Client: The target is the cyclic nucleotide-binding domain-containing protein from Thalassiosira oceanica.

Target sequence: MIQKRVSKGDAEAINHLAGQYFKGYLGLTKDIPRAIELWIEAAELGSVEAHYNLGFIYSVEEDKPRGIRHWQEAAMKGHVFSRHMLGNSEFNEGNCKLAVQHWMISAKLGCEHSLDNIKKMFIDGEATKAHYAEALRGYGDAVEETTSHQREKAKRLCV

Starting minibinder: MSKFKTADPEFQKIVDEAMEMAEQGYSMDDILEDHEETYGKDTAFSNGIYIVLVALLEKFEAQ

Predicted starting complex, target first:
């Protein structure tokens, strides 16, 4: 019996379709329940973006633990803004140390919003100068790496 | 009825302002169009807010 392999491309295609129903694009009537069903399916198939989107859906539905689990899945797969949202969730629970830990990770991956939140905590006395200095350096390195990659890509496209 | 709270002051401000527009009688479509025109639709930040707005506005209109 041959087990069918699920590709990541299929999962993200389902995620994209869910977004079309959610926004009502391409002649579709908005269908929020169907969009959520498709995001749940896409997430089960490994869609990182579907996990990210569902984190918000469950937060609005006041199922915060389920929303956080979705953001955890996306963050484990490298989704930068999901890591940022985990920091926000810890902060809202009063867990400032854990919030800074999450925001440090996402800032070093290039998330300006996480860097801004660490700066605010430093100004308010809830994070150290060392935290902010490290976040700022890591953010700067991430931005420089992105810019260098774009310059390298542009060089390959030049004839 | 349903509320969304985040640590991001800008994120929270945008959500709160959109819900105020809904209370003033603006349609969901007008509010969502204004959001996309103001903040774009190609960042994780703007897309995350969009999802929250749709979910909250759907609940608001169902009242």
């Amino acid at each position: 019996m041959i087990q069918k392999r699920v590709s990541k491309g299929d999962a993200e295609a389902i995620n994209h379709l869910a977004g079309q129903y959610f926004k009502g694009y391409l002649g579709l009537t908005k269908d929020i329940p169907r969009a959520i069903e498709l995001w749940i399916e896409a997430a089960e198939l490994g869609s990182v973006e579907a996990h990210y989107n569902l984190g918000f859906i469950y937060s609005v539905e006041e199922d915060k633990p389920r929303g956080i689990r979705h953001w955890q899945e996306a963050a484990m797969k490298g989704h930068v803004f999901s890591r940022h949202m985990l920091g926000n969730s810890e902060f809202n629970e009063g867990n400032c140390k854990l919030a800074v830990q999450h925001w440090m990770i996402s800032a070093k991956l290039g998330c300006e919003h996480s860097l801004d939140n660490i700066k605010k905590m430093f100004i308010d006395g809830e994070a150290t100068k060392a935290h902010y200095a490290e976040a700022l350096r890591g953010y700067g390195d991430a931005v420089e790496e992105t810019t260098s990659h774009q310059r390298e890509k542009a060089k390959r496209l030049c004839v | 009825m349903s509320k969304f709270k985040t640590a991001d002051p800008e994120f929270q401000k945008i959500v709160d302002e959109a819900m105020e527009m809904a209370e003033q009688g603006y349609s969901m479509d007008d509010i969502l169009e204004d959001h996309e025109e103001t903040y774009g639709k190609d960042t994780a930040f703007s897309n995350g807010i969009y999802i929250v707005l749709v979910a909250l506005l759907e609940k608001f209109e169902a009242q």

Consultant: The structures and binding outcomes here are all computed predictions, not measurements.

Client: If the first candidate introduces F4->N/A7->S/F45->Y/E58->I, what happens to binding?

Consultant: Predicted binding decreases sharply. In the binder's N-terminal loop, N4 loses the phenylalanine's packing against target F56, S59 and V60, and T6 loses its hydrogen bond to target N88, although S7 makes one. Binder Y45 and I58 keep the old partners. The missing ring is a plausible cause, but four replacements share the blame.

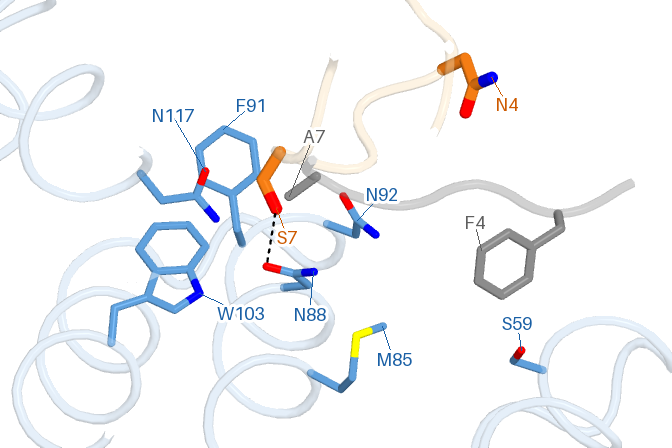
A7->S and F4->N near target S59, N88, F91 and W103, with old side chains gray, new ones orange and target residues blue. Dashes in these pictures mark polar contacts in a single prediction; the text follows the consensus of the predictions, so the two can differ.

Client: Does D8->L weaken or strengthen the association?

Consultant: It weakens it in the model. The binder's loop aspartate hydrogen-bonds to target H84, N88 and N117. Leucine cannot, and lies against target F56, S59 and W71 instead, while binder K5 and T6 lose their hydrogen bonds. Polar contacts here seem to position the loop.

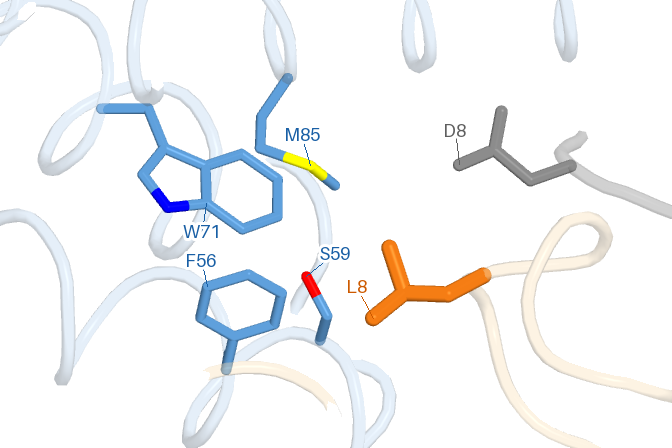
D8->L with target F56, S59, W71 and M85, the old binder laid onto the new pose.

Client: Suppose A7->F/F11->Y/L32->F/K59->R were present. Would this be a poorer binder?

Consultant: Yes, a far poorer one is predicted. Binder A7 nestles against target N88, F91 and W103, whereas F7 only grazes target N92, perhaps because the ring is too large. Binder Y11 trades target F56 for M85, F32 has no stable partner, and R59 exchanges a salt bridge to target E61 for contacts with V60. No single cause is isolated.

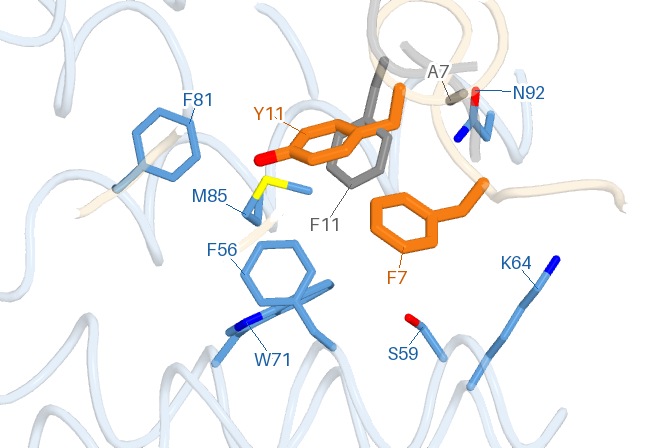
A7->F and F11->Y near target F56, M85 and N92, the old binder laid onto the new pose.

Client: Does T6->M leave binding intact?

Consultant: No, it impairs predicted binding. Methionine rests on target M85 but gives up threonine's hydrogen bond to target N88, and binder F4 comes off target F56. The hydroxyl probably helps hold the loop in place.

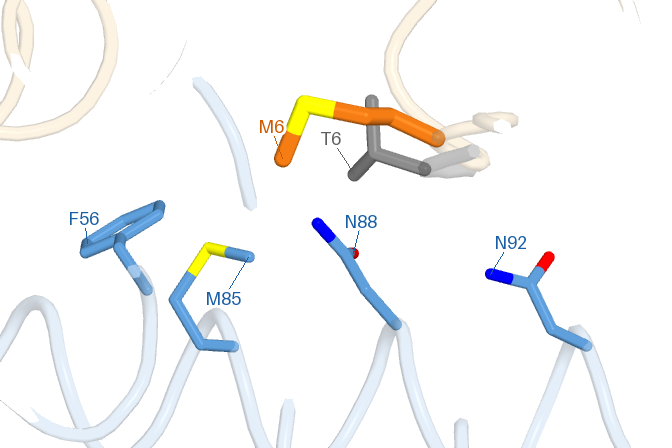
T6->M with target F56, M85, N88 and N92.

Client: What happens to binding with P9->D?

Consultant: It is predicted to stay put. At the start of the binder's first helix, packing against target K120 becomes a salt bridge to it, apparently an even trade. The starting design remains the parent.

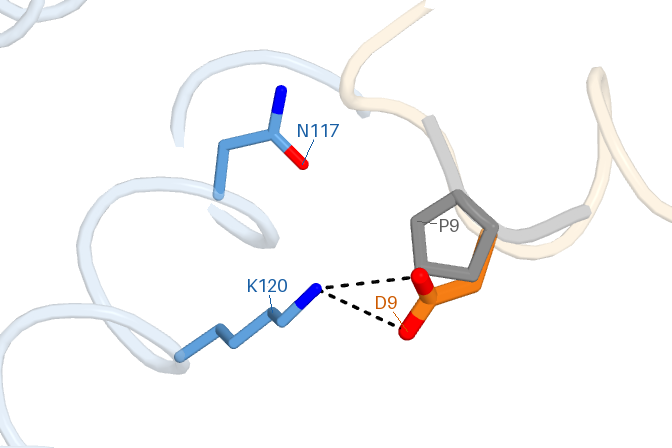
P9->D with target N117 and K120.

Client: Does N47->Q weaken or strengthen the association?

Consultant: It strengthens the modelled association, and this candidate becomes the parent. In the binder's third helix, N47 brushes target K23, while the longer Q47 brushes target Y52 and N53. Binder E36 and V54 lose contacts with target Y25 and I32 respectively, so the contacts do not explain the gain.

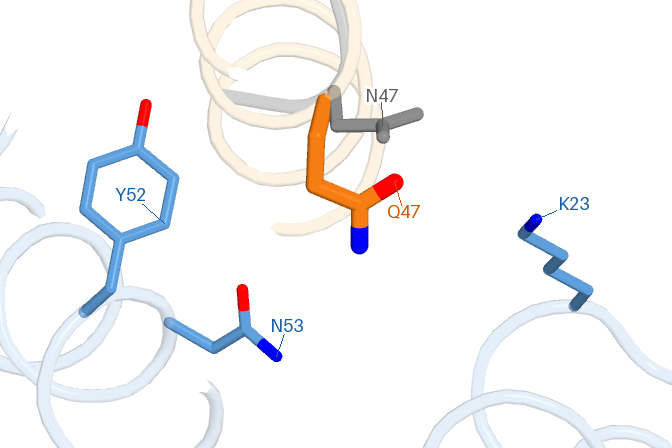
N47->Q with target K23, Y52 and N53.

Client: Suppose M28->K were added. Would the binder be poorer?

Consultant: No, it is predicted to be better, and K28 is carried forward. This second-helix lysine sits near target K30, a like charge that should be unfavorable. The benefit may be indirect: binder A7 gains a backbone hydrogen bond to target N117, and binder D8 bonds to target H113 in place of N88.

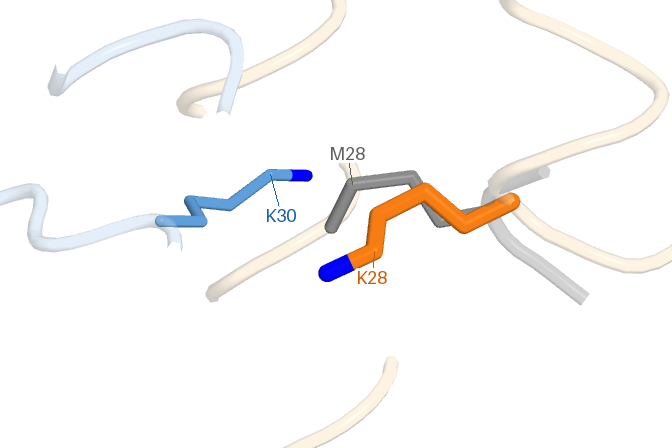
M28->K with target K30.

Client: Does E10->K leave binding intact?

Consultant: Yes, essentially untouched in the prediction. E10, in the binder's first helix, hardly reaches target H113. Lysine lies against it and forms a salt bridge with target D116, but the extra contacts bring no clear benefit, so the parent stays.

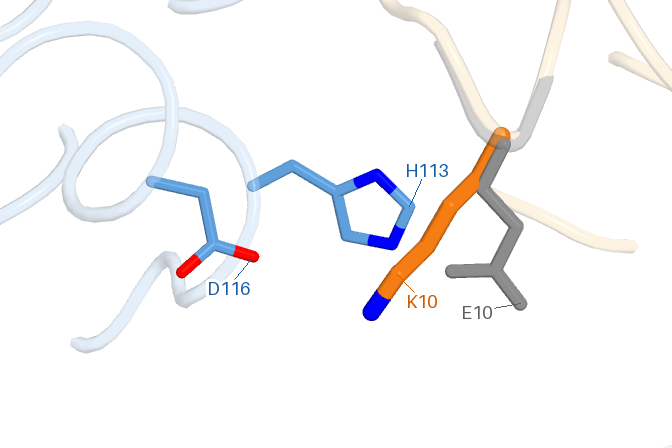
E10->K with target H113 and D116.

Client: If I introduce T6->V/A7->S/D8->N/A44->N, what happens?

Consultant: Computed binding falls steeply. Binder V6 has no lasting contact, S7 leaves target F91 and W103 for N92, and N8 lacks the aspartate's hydrogen bonds to target H84 and H113. Binder N44 keeps alanine's contacts with target Y52 and F81, which points toward the loop replacements without proving it.

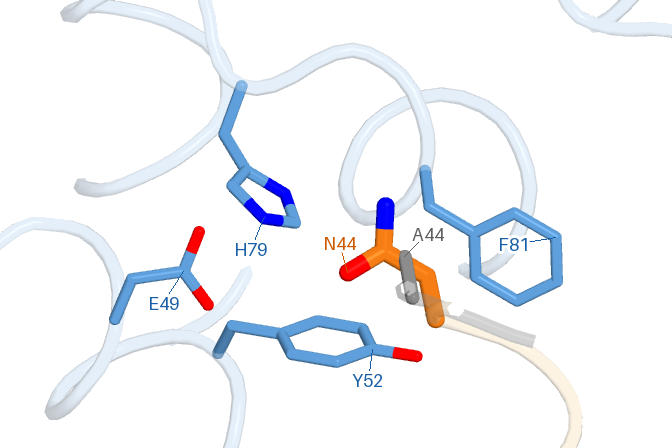
A44->N with target E49, Y52, H79 and F81.

Client: Does A44->P weaken or strengthen the association?

Consultant: It weakens it, as modelled. Proline, early in the binder's third helix, keeps the backbone hydrogen bond to target Y52 and the packing against Y52 and F81. The losses lie elsewhere: binder A7's bond to target N117, D8's packing against target H113, and F11's against target F81. The rigid ring may alter how the binder sits.

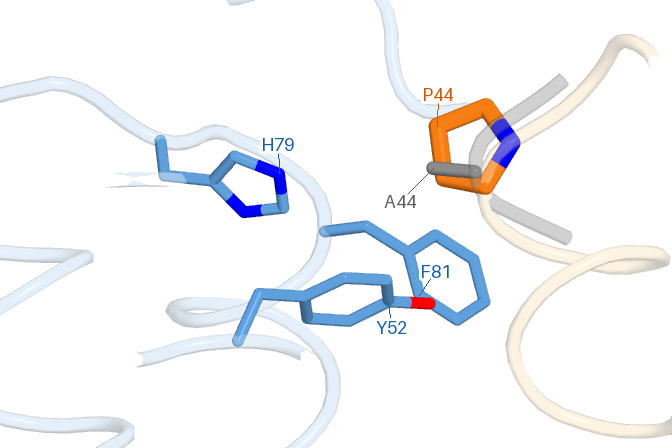
A44->P with target Y52, H79 and F81.

Client: Suppose A7->N were present. Would binding be poorer?

Consultant: Yes, far poorer by prediction. Asparagine keeps the contacts with target N88, F91 and N117 but no longer touches W103. This lone replacement suggests that a small nonpolar methyl suits that aromatic patch much better than a larger, polar amide.

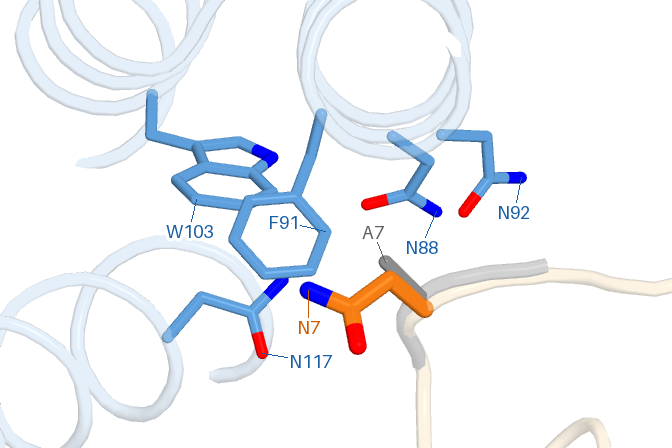
A7->N with target N88, F91, W103 and N117.

Client: Does A7->E/E10->D/L56->I/K59->E leave binding intact?

Consultant: No, predicted binding is badly impaired. Binder E7 abandons target F91 and W103 for a salt bridge with K64, and binder F4 loses target F56 and S59. Binder I56 and E59 lose touch with target V60, while D10 still skims target H113. A charge seems ill suited to position 7, though its share is uncertain.

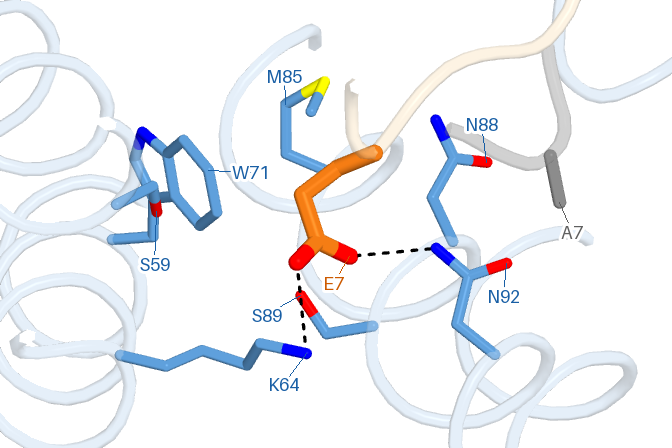
A7->E near target K64, N88 and N92, the old binder laid onto the new pose.

Client: What happens with T6->V alone?

Consultant: Modelled binding decreases greatly. Valine is nearly threonine's shape but lacks the hydroxyl, and the hydrogen bond to target N88 disappears. Binder A7, D8 and F11 also lose contacts. Together with the methionine candidate, this suggests that the bond organizes the loop.

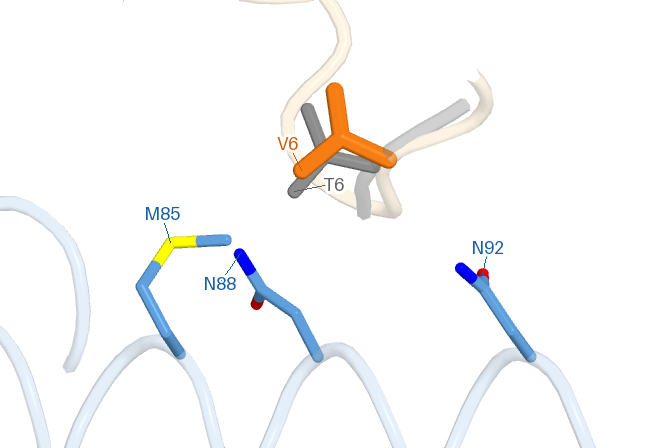
T6->V with target M85, N88 and N92.

Client: Does E10->T/F45->I/G48->W/L56->F weaken or strengthen the association?

Consultant: It weakens it severely in the prediction, which yields no reliable placement, so the new contacts are unknown. In the parent, binder F45 lies against target F81 and H113, and binder G48 is close to target Y52 and F56. Tryptophan might not fit there, but that is conjecture.

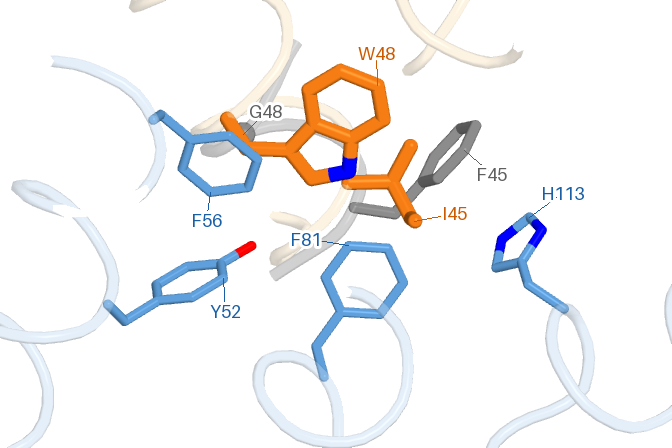
G48->W and F45->I with target Y52, F56, F81 and H113.

Client: Suppose K5->P/A7->P/D8->A/A44->S were present. Would this be a poorer binder?

Consultant: Yes, a much poorer one is expected. Binder P5 loses the backbone hydrogen bond to target N92, P7 moves to target F56 and S59 as F4 leaves them, and A8 touches target M85 instead of bonding to H84 and H113. Binder S44 retains the old contacts, so the rearranged loop is the likelier cause.

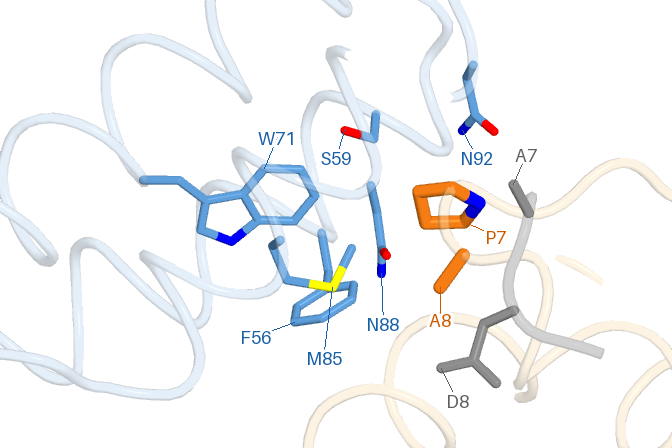
A7->P and D8->A near target F56, S59 and M85, the old binder laid onto the new pose.

Client: Does E10->K/K41->T/A44->P/E58->R leave binding intact?

Consultant: Yes, and it improves predicted binding, so all four enter the parent. The binder's loop residue K41 puts a like charge beside target K23, whereas T41 packs against K23 and hydrogen-bonds to it. Binder Q47 now bonds to it too. Binder K10 rests on target H113, and P44 and R58 keep the old partners. Alone, E10->K is neutral and A44->P harmful, so relief of repulsion at position 41 is a plausible explanation, though no candidate isolates it.

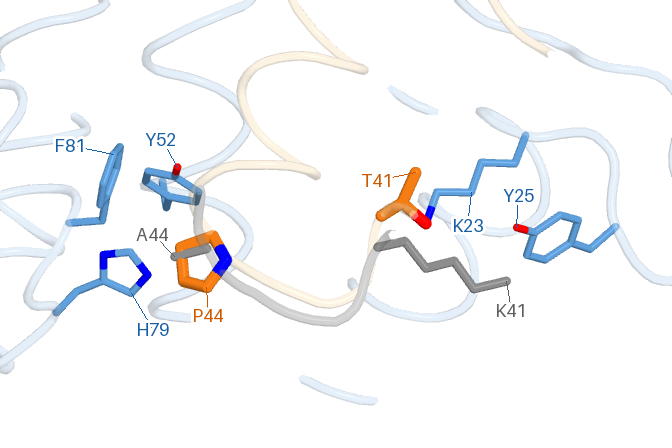
A44->P and K41->T with target K23, Y25, Y52 and F81.

Client: If I introduce A55->L, what happens?

Consultant: Computed binding stays about level. In the binder's third helix, leucine keeps alanine's contact with target V60 and also reaches I57. There seems to be room for the bulk but little reward, and A55 stays.

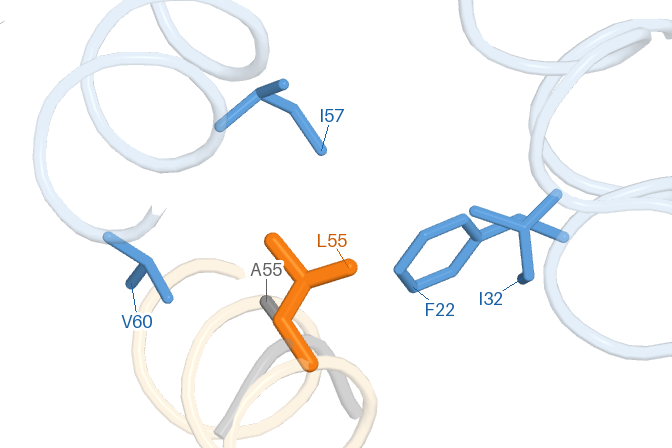
A55->L with target F22, I32, I57 and V60.

Client: Which design is best overall?

Consultant: The one carrying E10->K/M28->K/K41->T/A44->P/N47->Q/E58->R. It is predicted to bind far better than the start, with a confidently modelled interface.

Its sequence: MSKFKTADPKFQKIVDEAMEMAEQGYSKDDILEDHEETYGTDTPFSQGIYIVLVALLRKFEAQ

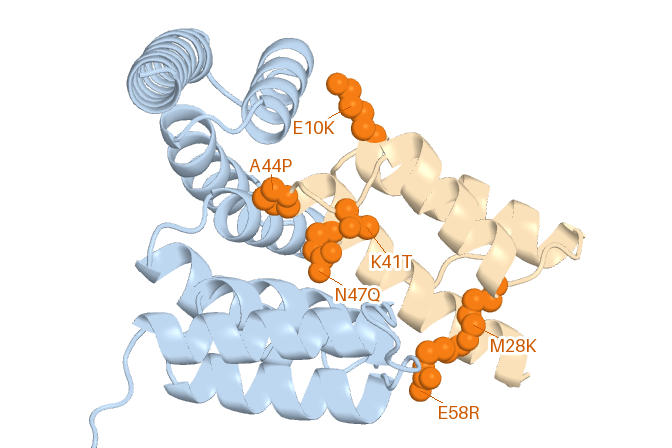
The whole final complex, target pale blue and binder pale orange, with side chains that differ from the start as orange spheres.

Client: What does this target want from a binder?

Consultant: The predictions favor a closely fitted N-terminal loop: an aromatic F4 against target F56, S59 and V60, T6's hydroxyl for target N88, a small A7 against target F91 and W103, and D8's carboxylate for target H84 and H113.

They also favor a largely hydrophobic third helix, with binder F45 on target F81, Y50 and V54 on target F22, I51 among target F22, W39, F56 and I57, and V52, A55 and L56 around target V60. That rests mostly on modelled contacts rather than single replacements. Near target K23, neutral hydrogen-bonding side chains such as binder T41 and Q47 appear preferable to a positive charge.

The predictions argue against enlarging binder position 7, making 6 or 8 nonpolar, or accepting a new contact that pulls the loop away from its partners.